# Fitting a minibinder to a Cytophagales response regulator

Let's begin with the surface our binder covers: a helical patch of mostly nonpolar side chains, bordered by glutamates, on a response regulator transcription factor from Cytophagales.

Here is the target: MIRTILADDHKLFCDGLERVLNDSGHFQVVQKFYNGQSLLEKMQAYNADLLIIDVEMPAINGFDAIKRIRLNNNTSKIVVLSMHEESVFSQEAFMLGADAYLNKSMESMQLIDSLLKTCQGAKLFPAASMTTKIESPFSEREQEILRLIASGKTSEQIAERLKISHLTVKAHRRNMMRKLNVNNAAELITKALEMGFLYRLSQ

And here is our starting design, an 82-residue minibinder: NSDDEEEEAAERARRVLAQYEEVKSDYMRRGDPALNELMRRALLAARIAGALLRTGLAASREGRRAASELQELIDEYRRRNQ

Predicted complex (target, then binder):
Amino acid sequence: MIRTILADDHKLFCDGLERVLNDSGHFQVVQKFYNGQSLLEKMQAYNADLLIIDVEMPAINGFDAIKRIRLNNNTSKIVVLSMHEESVFSQEAFMLGADAYLNKSMESMQLIDSLLKTCQGAKLFPAASMTTKIESPFSEREQEILRLIASGKTSEQIAERLKISHLTVKAHRRNMMRKLNVNNAAELITKALEMGFLYRLSQ
Amino acid sequence: NSDDEEEEAAERARRVLAQYEEVKSDYMRRGDPALNELMRRALLAARIAGALLRTGLAASREGRRAASELQELIDEYRRRNQ
């Protein structure tokens, strides 16, 4: 049973979704929240495997909630449900570290199937949201360094944090710049964001 | 000098990013799909401007361009929703 939290300010929608999920035999809704503030304050008490979050919640919207959840190194699967089919919100959800962006108007059987796939590791976003048509040229270590650069860390701070030499950080920076054919940090950050290679922004 | 240029650019970036948050909130309330592509471009410009602001690179060519592009997109949003 997948332990699930629902966060949506539409109480009737939450009640209906809870019924669908619980009746599926795969999910157990362990708590519902109707705003982002209460979600952030209380979610850890429920040890959820899956968070289903609406982007239009009052107090703290769903995107701000996702950002804060991921900053705390939470590893729960995060699914955004939205009435908006537009890729701008799905791109934001992707960049903040959500695992799927699904439309609230999906039929129940499709929704259950999509949620199961997401819990198994699938990343379910509209194709336009995953903006790169080219596989990322960056290793996992390079991606980690890139996020730290984009958050404002100096090479010395990165070296200290990752317990590697300053010269090693500089070598990684040069390699990344060569891979994107850019000449400085501003160009590196800009092109990485434009091509979708920089996600889960570090704070 | 260059420190003054960065602070001037950073203030400009902060101002346009604050306007972006207002526009984003309005866009979310309206739910108008005709504005989706405009807001997609604004989101990308805002992320670039924000990242370069955080890294002390607001005065770079890329930082100034992102802030200017974001401002243009915000102005277009406001024109369409008058």

The binder's second helix lays L44, I48, L52 and T55 along the patch, from target L193 and E194 across T190, I189 and A186 to A150. Binder L57, in the following loop, covers target A185 and A186.

Every structure here is computed, so each effect on binding is a prediction rather than a measurement. Each round modifies the best design so far, which we call the reference, and is compared with it.

## Round 1: M28R/R40T/R65H

With M28R/R40T/R65H, predicted binding is weaker. On binder helix 1, R28 lies against target E56 and F89, where methionine only grazed E56. On helix 2, T40 trades a brush with target E86 for a hydrogen bond to S87, while H65 on helix 3 loses a faint touch on target T190. These contacts don't explain the loss, and we keep the starting design.

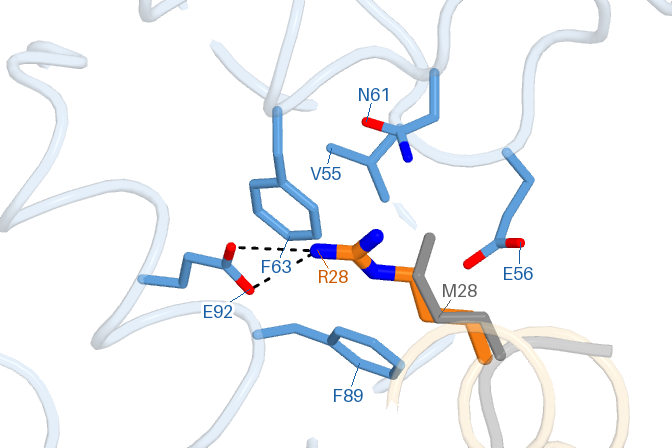
Binder M28R near target E56 and F89, with the old side chain gray, the new one orange and target residues blue. In every panel, a dashed line is a polar contact in that particular model; the description keeps to bonds found in a majority of the models.

## Round 2: R47K/R54F/E62A

R47K/R54F/E62A scores below the reference. Beforehand, the two helix 2 arginines skim the target, and E62 on helix 3 rests against target A186, E187 and T190. The variant cannot be placed reliably, so its contacts offer no explanation.

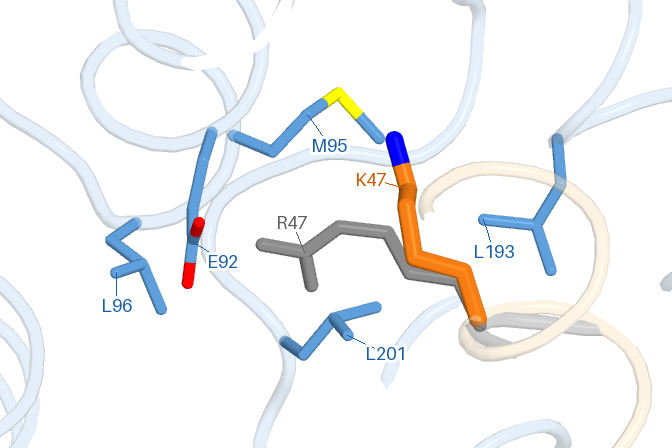
Binder R47K, with the variant laid onto the earlier pose, near target L193 and L201.

## Round 3: S60L

S60L leaves predicted affinity about the same. Either side chain at this binder loop position only brushes target A186, so leucine probably buries little. Elsewhere, binder M28 gains contacts while T55 and E62 lose some. We keep serine.

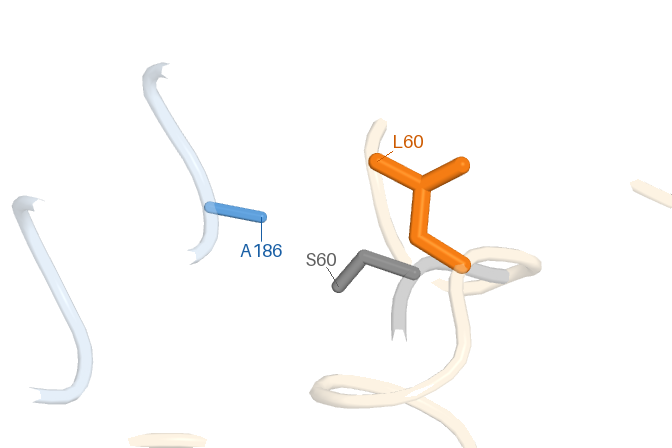
Binder S60L beside target A186.

## Round 4: G31S

Next comes G31S, which scores level with the reference. Neither glycine nor serine in this binder loop holds a lasting contact with the target, so glycine stays.

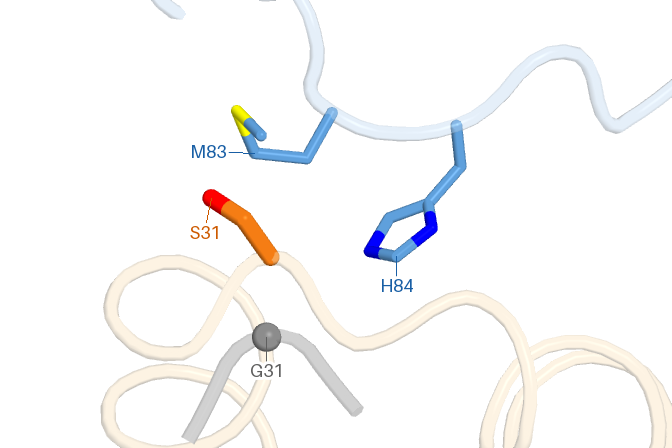
Binder G31S with target M83 and H84.

## Round 5: K24R/M28K/T55N

With K24R/M28K/T55N, the modelled interface improves. On binder helix 1, R24 forms a salt bridge with target D9, where lysine had no steady partner, and position 28 shifts its light touch from target E56 to D9.

On helix 2, T55 sat against target A150, G152 and I189; N55 keeps I189 and hydrogen-bonds to the target's I149 backbone. Nearby, binder A51 settles against target A150, and binder R54 bonds to that alanine's backbone. We can't divide the credit here, and all three changes enter the reference.

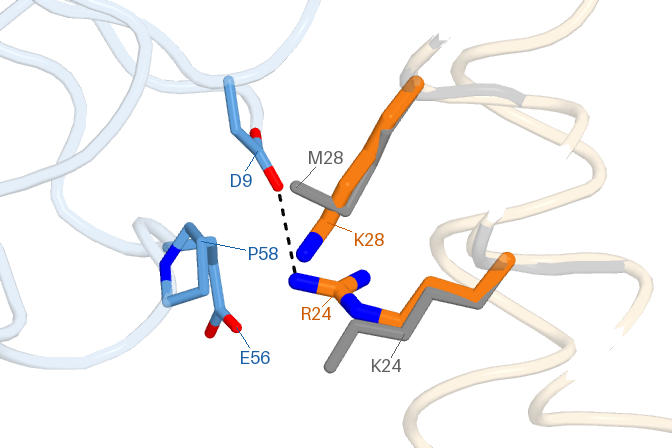
Binder M28K and K24R near target D9, E56 and P58, with the old binder laid onto the new pose.

## Round 6: R47S

R47S is expected to help. The arginine on binder helix 2 hardly reached target L193. Serine nestles against target L193 and R200 and hydrogen-bonds to the L201 backbone. The pose shifts, bringing binder L43 onto target R200 and giving binder K28 a backbone hydrogen bond with target H10.

A small, uncharged side chain plausibly allows a closer fit beside the target's arginine. We carry S47 forward.

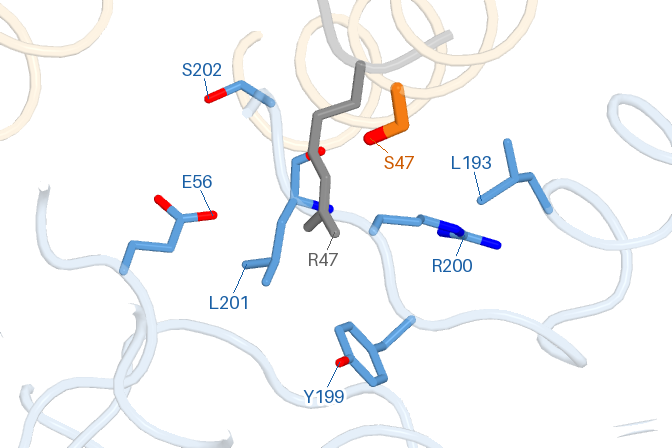
Binder R47S among target L193, R200 and L201.

## Round 7: N55T

N55T makes no appreciable difference to predicted binding. Restoring threonine on binder helix 2 exchanges the hydrogen bond to target I149 for packing against A150, with I189 still in contact. That bond therefore looks replaceable, though N55 stays in the reference.

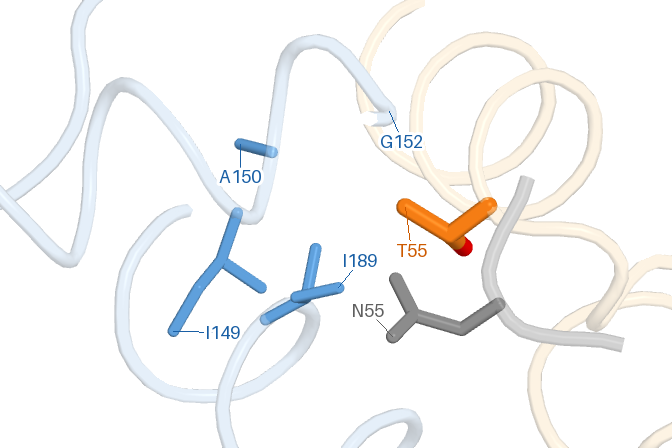
Binder N55T beside target I149, A150 and I189.

## Round 8: R24W

After R24W, predicted affinity is essentially unchanged. This position on binder helix 1 gives up salt bridges, by now to both target D9 and E56, and sets a ring against target E56 and H84. Either the packing compensates or the bridges contribute little. We retain arginine.

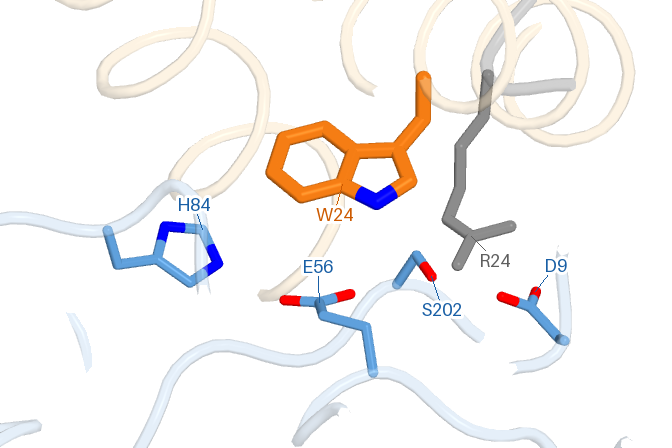
Binder R24W with target D9, E56 and H84.

## Round 9: L44R/L57A/E62D

With L44R/L57A/E62D, the modelled interface deteriorates sharply. On binder helix 2, L44 pressed against target L193, E194 and R200, whereas arginine makes only glancing contacts. In the loop, A57 hardly reaches target A186, where leucine covered both A185 and A186. On helix 3, D62 hydrogen-bonds to target T190 but lets go of A186 and E187.

Losing two well-seated leucines is a likely cause, although this round isolates no single change. We discard all three.

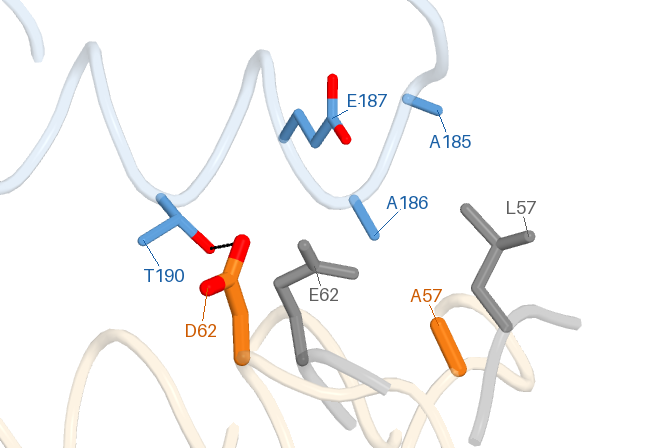
Binder E62D and L57A near target A185, A186, E187 and T190.

## Round 10: E21Q

E21Q is expected neither to help nor to hurt. On binder helix 1, a faint contact with target S202 becomes a hydrogen bond. Such a bond may do little more than replace one to water, and the reference keeps glutamate.

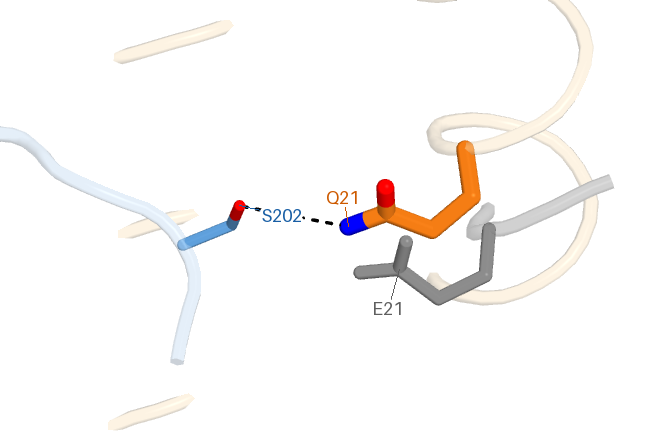
Binder E21Q beside target S202.

## Round 11: K28G/A51I/R54Y

Predicted affinity is lower for K28G/A51I/R54Y. In the reference, K28 on binder helix 1 forms salt bridges with target D8, D9 and D54; glycine merely grazes target F89. On helix 2, Y54 loses arginine's hydrogen bond to the target's A150 backbone, while I51 fits more snugly than alanine against target A150, I189 and L193.

The pose moves too, and binder R24 loses its bridge to target D9. The polar losses may outweigh the added packing, and we keep none of these changes.

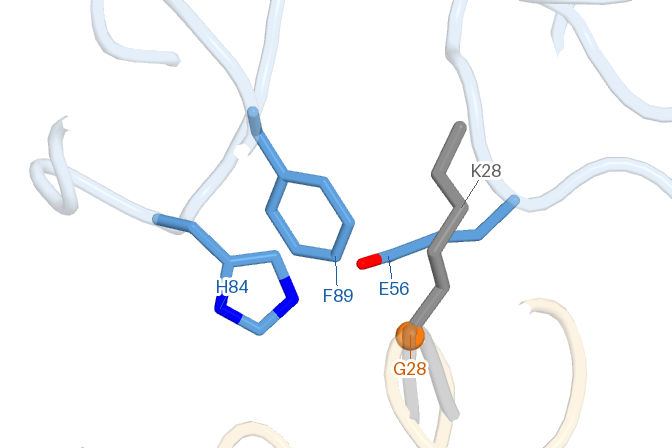
Binder K28G near target E56, H84 and F89, with the old binder laid onto the new pose.

## Round 12: R24V

R24V scores on a par with the reference. Valine on binder helix 1 drops the salt bridges to target D9 and E56 and offers no stable contact in return. Taken with the tryptophan result, this suggests that those bridges add little. R24 remains by default.

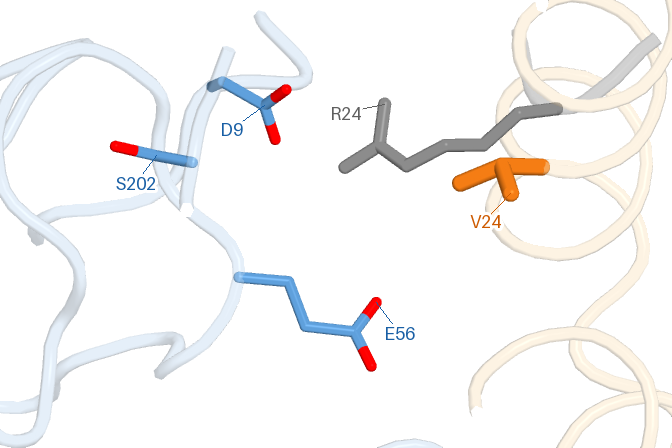
Binder R24V with target D9, E56 and S202.

## Round 13: L44D

L44D is expected to hurt. Aspartate on binder helix 2 gains a salt bridge with target R200 but abandons leucine's packing against target L193 and E194. Farther away, binder K28 loses its bonds to target H10 and D54.

Notice that both charges have now appeared at position 44 in variants with weaker predicted binding. The site seems to prefer nonpolar bulk, and leucine stays.

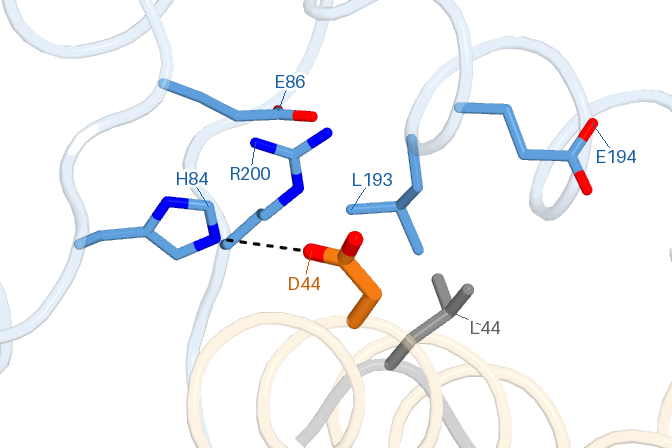
Binder L44D among target L193, E194 and R200.

## Round 14: R54F

Predicted binding is weaker with R54F alone. Arginine on binder helix 2 hydrogen-bonds to the backbone of target A150 and leans on S151, whereas phenylalanine only skims that stretch. The bond between binder K28 and target H10 also goes, but it disappears in neutral rounds too.

Since tyrosine likewise misses the A150 bond, a long, flexible donor appears to suit position 54. We keep R54.

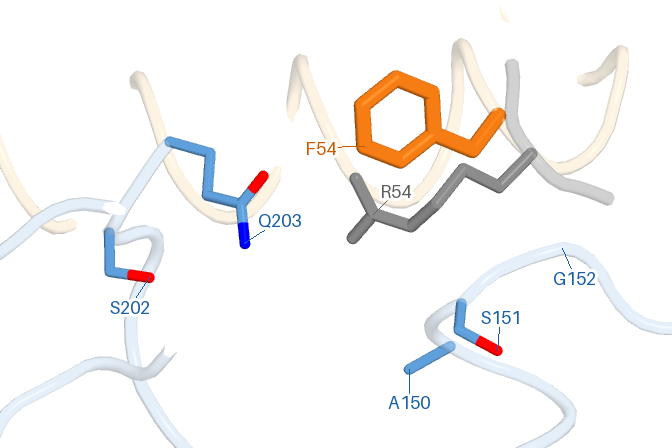
Binder R54F beside target A150, S151 and G152.

## Round 15: R40G

R40G scores above the reference. Arginine on binder helix 2 placed its positive charge close to target R200, while glycine has no sustained target contact. Relief of that repulsion is the likely benefit, even though glycine generally destabilizes helices and binder N55 slips off target I189. We adopt G40.

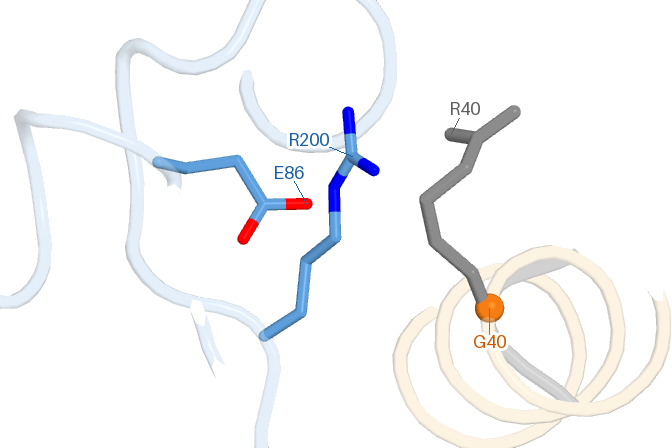
Binder R40G with target E86 and R200.

## The resulting design

The best design overall carries K24R/M28K/R40G/R47S/T55N. Its predicted binding is far stronger than the starting design's, and its interface is modelled with confidence.

Here is its sequence: NSDDEEEEAAERARRVLAQYEEVRSDYKRRGDPALNELMGRALLAASIAGALLRNGLAASREGRRAASELQELIDEYRRRNQ

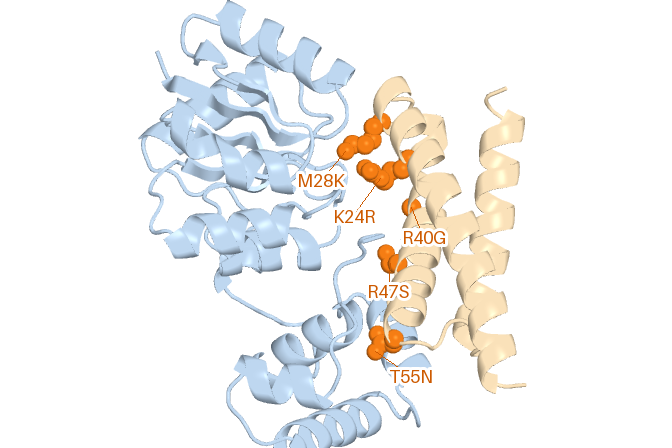
The whole final complex, with the target pale blue, the binder pale orange and side chains that differ from the start as orange spheres.

## What this target wants from a binder

The predictions favor a nonpolar ridge, made of binder L44, I48, L52 and L57, along the target helix that runs through A186, I189, T190 and L193. Of these binder positions, only 44 is tested alone.

Around that ridge, they favor hydrogen bonds to the target backbone: a small serine at binder position 47 for target L201, and arginine at binder position 54 for target A150. Binder position 55 accepts asparagine or threonine. Lysine at binder position 28 complements target D8, D9 and D54, although its contribution is never isolated, while binder position 24 tolerates very different side chains.

What should we avoid? The predictions argue against charge at binder position 44, an aromatic ring at 54, and arginine at 40 or 47, near target R200. And a new salt bridge or hydrogen bond is not automatically expected to help, so always ask what the old side chain was doing.